# Minibinder mutations against a BolA family transcriptional regulator

The starting design is a 94-residue helical minibinder whose first two helices lie against a BolA family transcriptional regulator from Alphaproteobacteria. All structures and binding effects described here are computed, not measured.

Target sequence: MSNSKLGPLGLEIESRIQVGLSPVFLQVVDESELHIGHAGYREGGESHFKIIIDSQSMSAYSRIEGHRKIHGLLDDLLKEKIHALSIVYK

Starting design: SRRRRLRDLFFQILEQLAEYYRRAERAGRPIEDDEEIMEMVKWAVNPEDRLEGFSRRERRRIIREKRRRFRRLLRRIGEDTDLLDRFFDLLAER

Structure prediction before any mutation:
Amino acid sequence: MSNSKLGPLGLEIESRIQVGLSPVFLQVVDESELHIGHAGYREGGESHFKIIIDSQSMSAYSRIEGHRKIHGLLDDLLKEKIHALSIVYK
Amino acid sequence: SRRRRLRDLFFQILEQLAEYYRRAERAGRPIEDDEEIMEMVKWAVNPEDRLEGFSRRERRRIIREKRRRFRRLLRRIGEDTDLLDRFFDLLAER
């Protein structure tokens, strides 16, 4: 079960991707509850995120380039605050 | 930190792969998404999660297998393995 409510970190992630890529569809999901008891888990969530983004907005790029762009937008957050990230194209 | 260094190396590997795709595109030979490359990227982005719950011995075995497989993949597409080797060396440091 994915947590659909975003805290401040999730909202920042969403904002950066929205501004940087202007996708037609974007959903940022806090999946921290799926990792309770794992390394990097934080009570209160916001450690593990899934990014769901429309494939049409990214059709000019390979999936590798899409990953590179998203990781670039979130680089400092991935180094400091995000424990794990997954990206899904729809 | 070790986590930051792993992230830096992973991002450099991602840059290497993105450039490989861009070179193919500029040469008029766009490369379809390669599922093996994508599986490597998906694994390597969260390596500590992938290793969670395994003993130290099992972690070493998994790291050895993944390094061998990913090196073979990079060599098959003609890409340098230096960054990958540095990533796995760092990951293997307890």

Binder helix 1 runs along the target's helical surface from I64 to E80, while helix 2 meets target R63, I64, H67 and H71. Beyond helix 2, the binder reaches a target strand at A84 and L85 and a loop at H38 and A39. Each variant carries one binder mutation and is compared with the parent sequence, the best design up to that point.

## V41T

Carrying V41T, the predicted complex appears far less stable than that of the parent sequence. V41, in helix 2, rests against target I64 and H67, and the variant has no reliable pose. Threonine is about the size of valine, so its hydroxyl may be unwelcome in this snug spot.

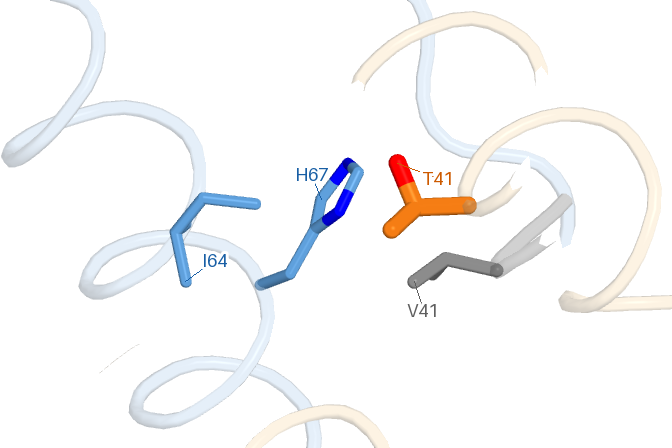
V41T beside target I64 and H67, with the old side chain gray, the new one orange and target residues blue. Each close-up shows one of several predicted models, with close polar atoms joined by dashes; the description keeps to bonds found in a majority of the models.

## E52H

E52H brings no real change in predicted binding. Loop residue E52 touches target H38 and hydrogen-bonds to the backbone of A39. Histidine keeps both interactions and also engages target G37, suggesting that the negative charge is dispensable. The parent sequence stays.

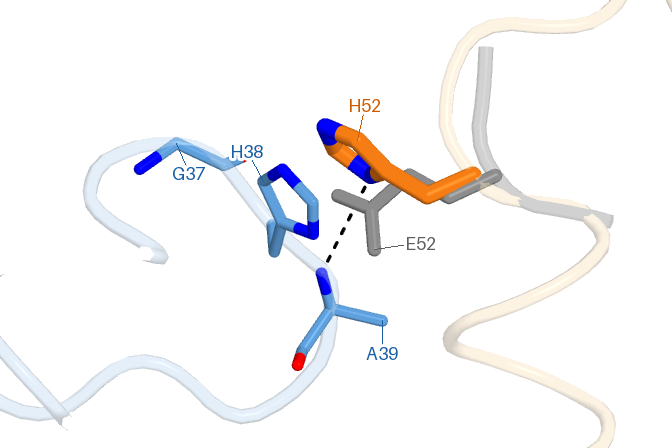
E52H with target G37, H38 and A39.

## R22M

R22M leaves predicted affinity about as it is. R22, in helix 1, forms a salt bridge with target E65 but also lies near the positive R68. Methionine only grazes E65. Losing an attraction and a repulsion together may even out, and R22 is retained.

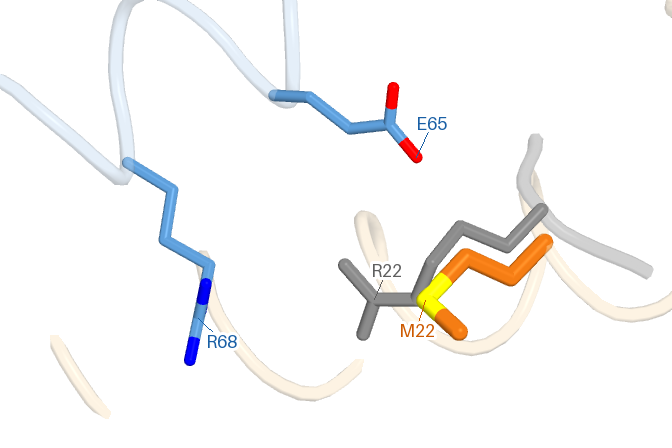
R22M with target E65 and R68.

## R22Y

Variant R22Y shows a large loss in predicted affinity. It cannot be placed on the target with confidence. Methionine also gives up the salt bridge to target E65 without harm, so the likelier problem is the rigid, bulky ring.

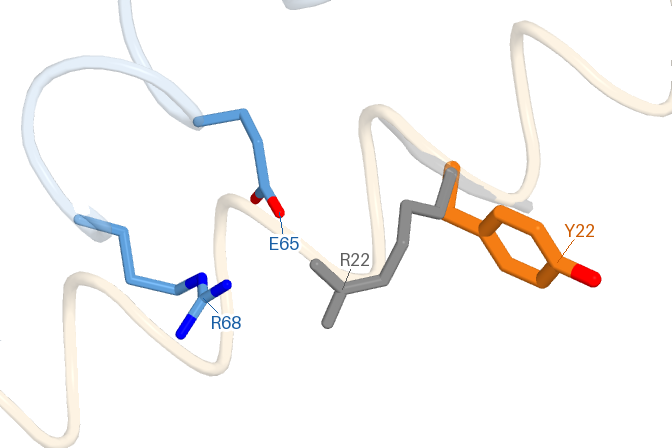
R22Y laid onto the parent sequence's pose, with target E65 and R68.

## M38W

Due to M38W, the modelled interaction is reinforced. M38, in helix 2, lies against target R63, I64 and H67. Tryptophan keeps these partners and extends to target Y89 on a strand. Its broad ring plausibly covers more surface, outweighing the contacts lost between binder L17 and target I64 and between binder V45 and target H71. W38 joins the parent sequence.

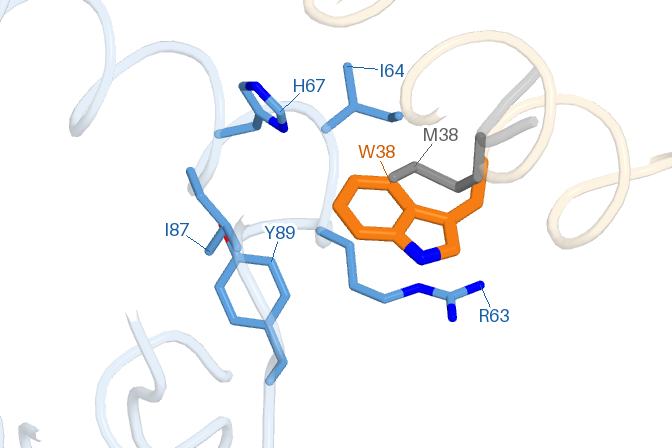
M38W with target R63, I64, H67, I87 and Y89.

## V45E

With V45E, the predicted complex appears more stable than that of the parent sequence. V45, in helix 2, simply leans on target H67. Glutamate preserves that contact and hydrogen-bonds to both target H67 and H71, while binder R7 regains a hydrogen bond to H71. A carboxylate can accept hydrogen bonds from histidine rings, which probably explains the gain. E45 is carried forward.

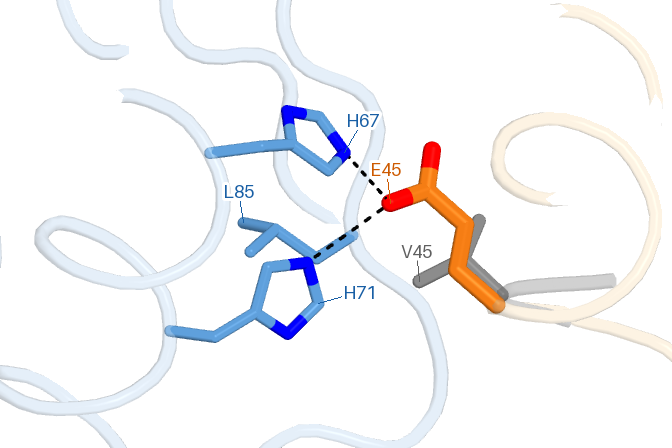
V45E with target H67, H71 and L85.

## L14D

L14D makes a much worse binder in the prediction. L14, in helix 1, nestles against target R68 and H71. Aspartate still touches R68 and hydrogen-bonds to target H67, but loses H71. The new bond seemingly cannot pay for removing nonpolar bulk and placing a charge in the middle of the interface.

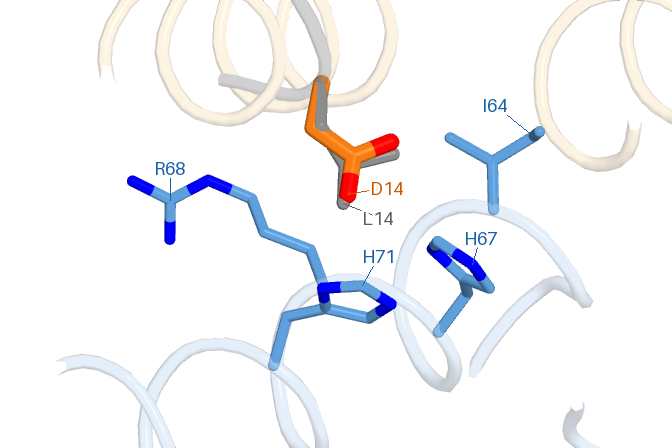
L14D with target I64, H67, R68 and H71.

## E52A

E52A leaves computed affinity essentially unchanged. Alanine gives up the contacts with target H38 and A39, and binder D49 loses its hydrogen bond to target H83. Taken with E52H, this suggests that the loop contact contributes little. The parent sequence keeps E52.

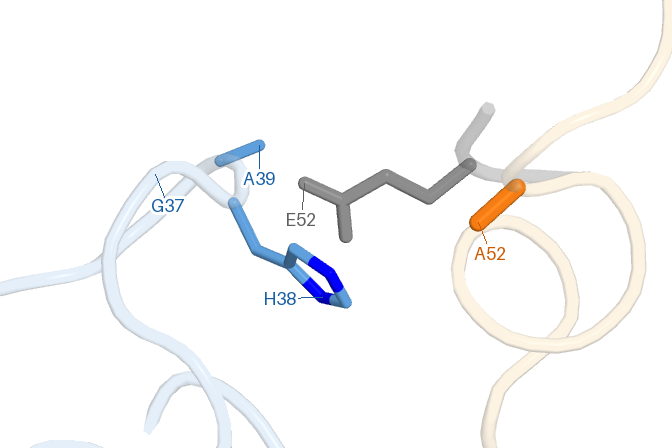
E52A with target G37, H38 and A39.

## F11R

Variant F11R shows a gain in predicted affinity. F11, in helix 1, covers target R68, H71 and G72. Arginine leaves these for a salt bridge with target D75, and binder L17 recovers its contact with target I64. Binder D8 sits near the like-charged D75, so an extra positive charge may suit this patch better than an aromatic ring. R11 enters the parent sequence.

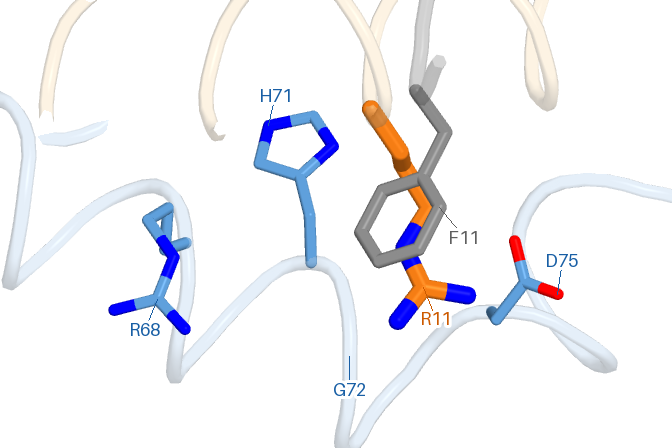
F11R with target R68, H71, G72 and D75.

## R4W

Due to R4W, the modelled interaction is severely undermined. R4, early in helix 1, lies against target K79 and, despite that nearby positive charge, forms a salt bridge with E80. Tryptophan keeps only the K79 contact. Binder R7 also trades its bonds to target H71 and D75 for backbone hydrogen bonds, so the damage seems to spread along the helix.

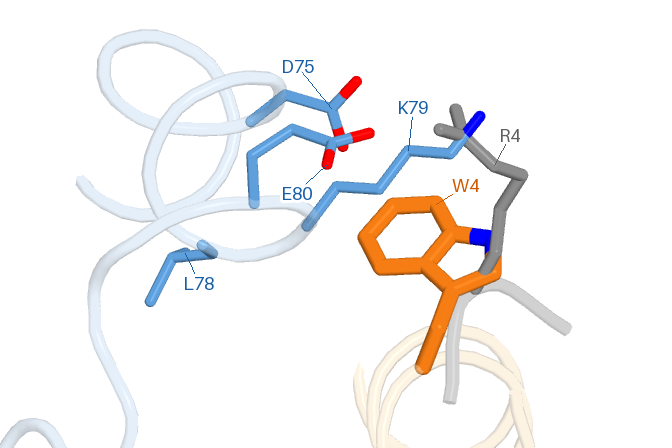
R4W with target D75, L78, K79 and E80.

## E45D

Carrying E45D, the predicted complex appears far less stable than that of the parent sequence. Aspartate still hydrogen-bonds to target H67 and H71 but no longer fits closely against them, and binder R7 loses its bonds to target H71 and D75. With the charge unchanged, glutamate's extra methylene appears to supply the reach and fit this site needs.

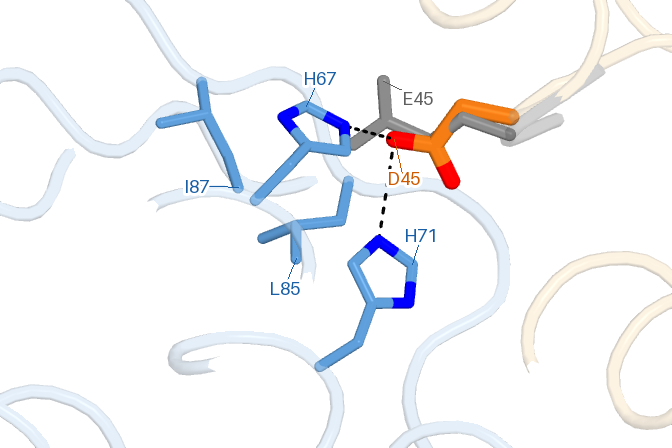
E45D with target H67, H71, L85 and I87.

## E15I

E15I is predicted to give a much worse binder. E15, in helix 1, lies along target R68 and forms a salt bridge with it. Isoleucine keeps the contact but cannot pair with the charge, the probable cause of the loss. The salt bridge from binder R7 to target D75 also disappears.

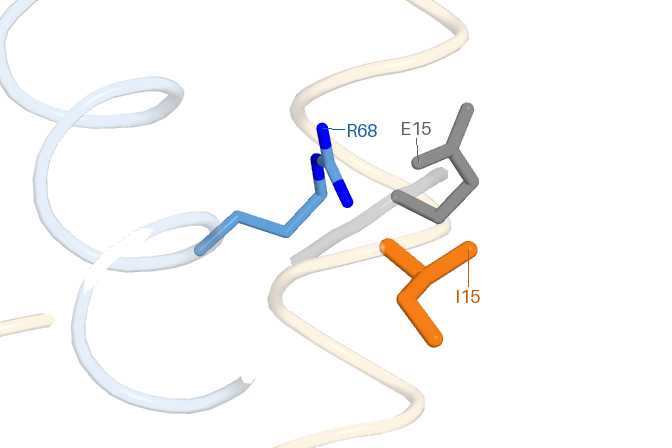
E15I with target R68.

## R4F

R4F weakens predicted affinity, though less severely than R4W. Phenylalanine likewise touches target K79 without bridging to E80, and binder R7 again lets go of target H71 and D75. The shared pattern suggests that an aromatic ring cannot replace arginine's charge here.

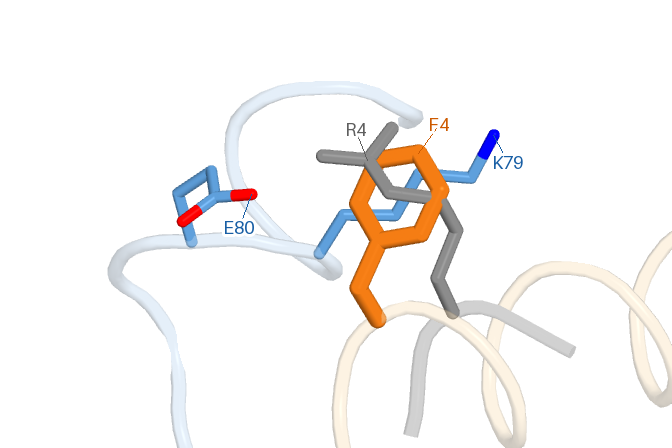
R4F with target K79 and E80.

## F10M

Variant F10M shows a large loss in computed affinity. F10, in helix 1, rests on target H71, whereas methionine makes no lasting contact with the target. Binder R7 loses its bonds to target H71 and D75 as well. A flat, rigid ring probably holds against the histidine better than a flexible chain does.

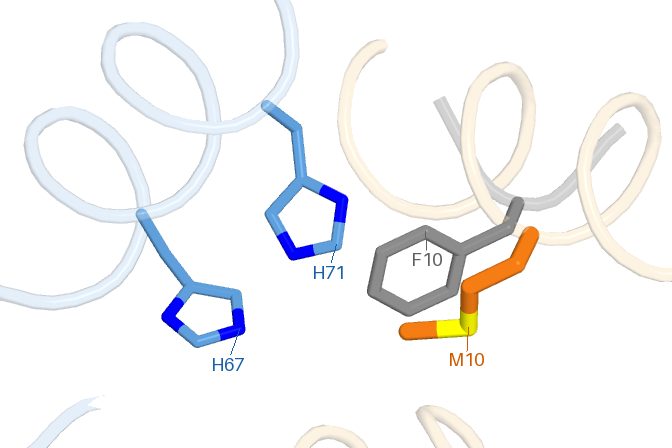
F10M with target H67 and H71.

## E45I

Due to E45I, the modelled interaction is badly undermined. Isoleucine cannot make glutamate's hydrogen bonds to target H67 and H71, and no dependable pose emerges. The earlier valine allowed a pose without those bonds, so their loss does not fully explain the result.

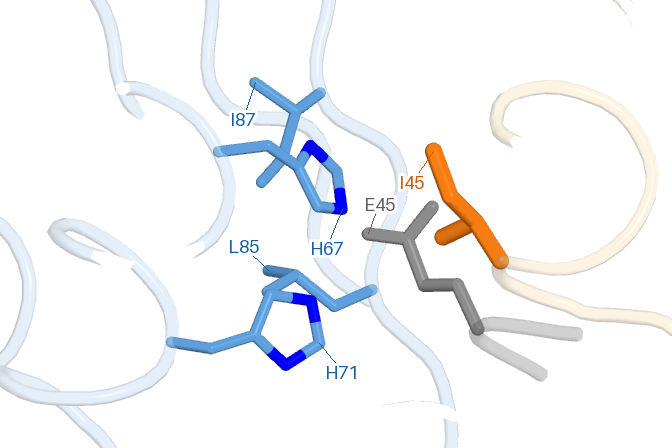
E45I with target H67, H71, L85 and I87.

## V41Y

With V41Y, the predicted complex appears much less stable than that of the parent sequence. Its placement on the target is uncertain, and tyrosine may be too large for valine's space against target I64 and H67. Together with V41T, this points to a site sensitive to both size and polarity.

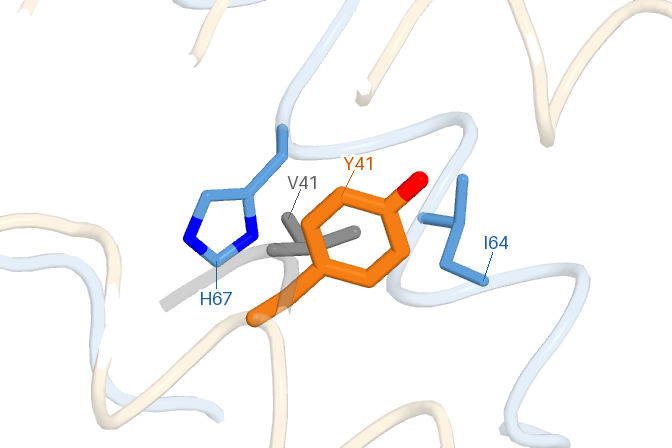
V41Y with target I64 and H67.

## L14A

L14A yields a far worse binder in the model. In this parent sequence, L14 sits against target H67 and R68, while alanine only brushes target I64 and R68. Alanine adds no charge, so the missing nonpolar bulk is a likely cause shared with L14D.

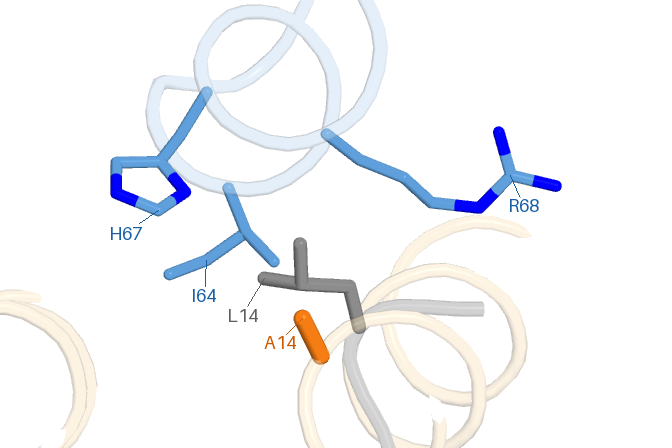
L14A with target I64, H67 and R68.

## Final design: M38W+V45E+F11R

The best design overall carries M38W+V45E+F11R. It is predicted to bind far better than the starting design, with a confidently modelled interface.

Final sequence: SRRRRLRDLFRQILEQLAEYYRRAERAGRPIEDDEEIWEMVKWAENPEDRLEGFSRRERRRIIREKRRRFRRLLRRIGEDTDLLDRFFDLLAER

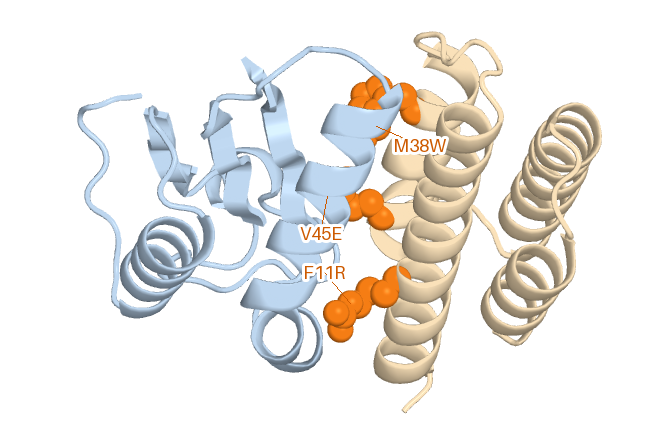
The final complex, with the target pale blue, the binder pale orange and the side chains of M38W+V45E+F11R as orange spheres.

## What the target wants from a binder

The predictions favor a closely fitted nonpolar center around target I64, H67, R68 and H71. On the binder, that means an aromatic ring at position 10, leucine's bulk at 14, a small nonpolar valine at 41, and a broad tryptophan at 38 that reaches target Y89.

Around this center, they favor matched polar partners: binder E45 for target H67 and H71, E15 for target R68, R11 for target D75, and R4 for target E80. Binder R7 is not mutated, but many weaker variants lose its bonds to target H71 and D75.

Binder position 52 tolerates histidine or alanine, and position 22 accepts methionine, all without predicted gain. The predictions disfavor aromatic rings at 4 and 22, methionine at 10, short side chains at 14, isoleucine at 15, a polar or bulky residue at 41, and aspartate or isoleucine at 45.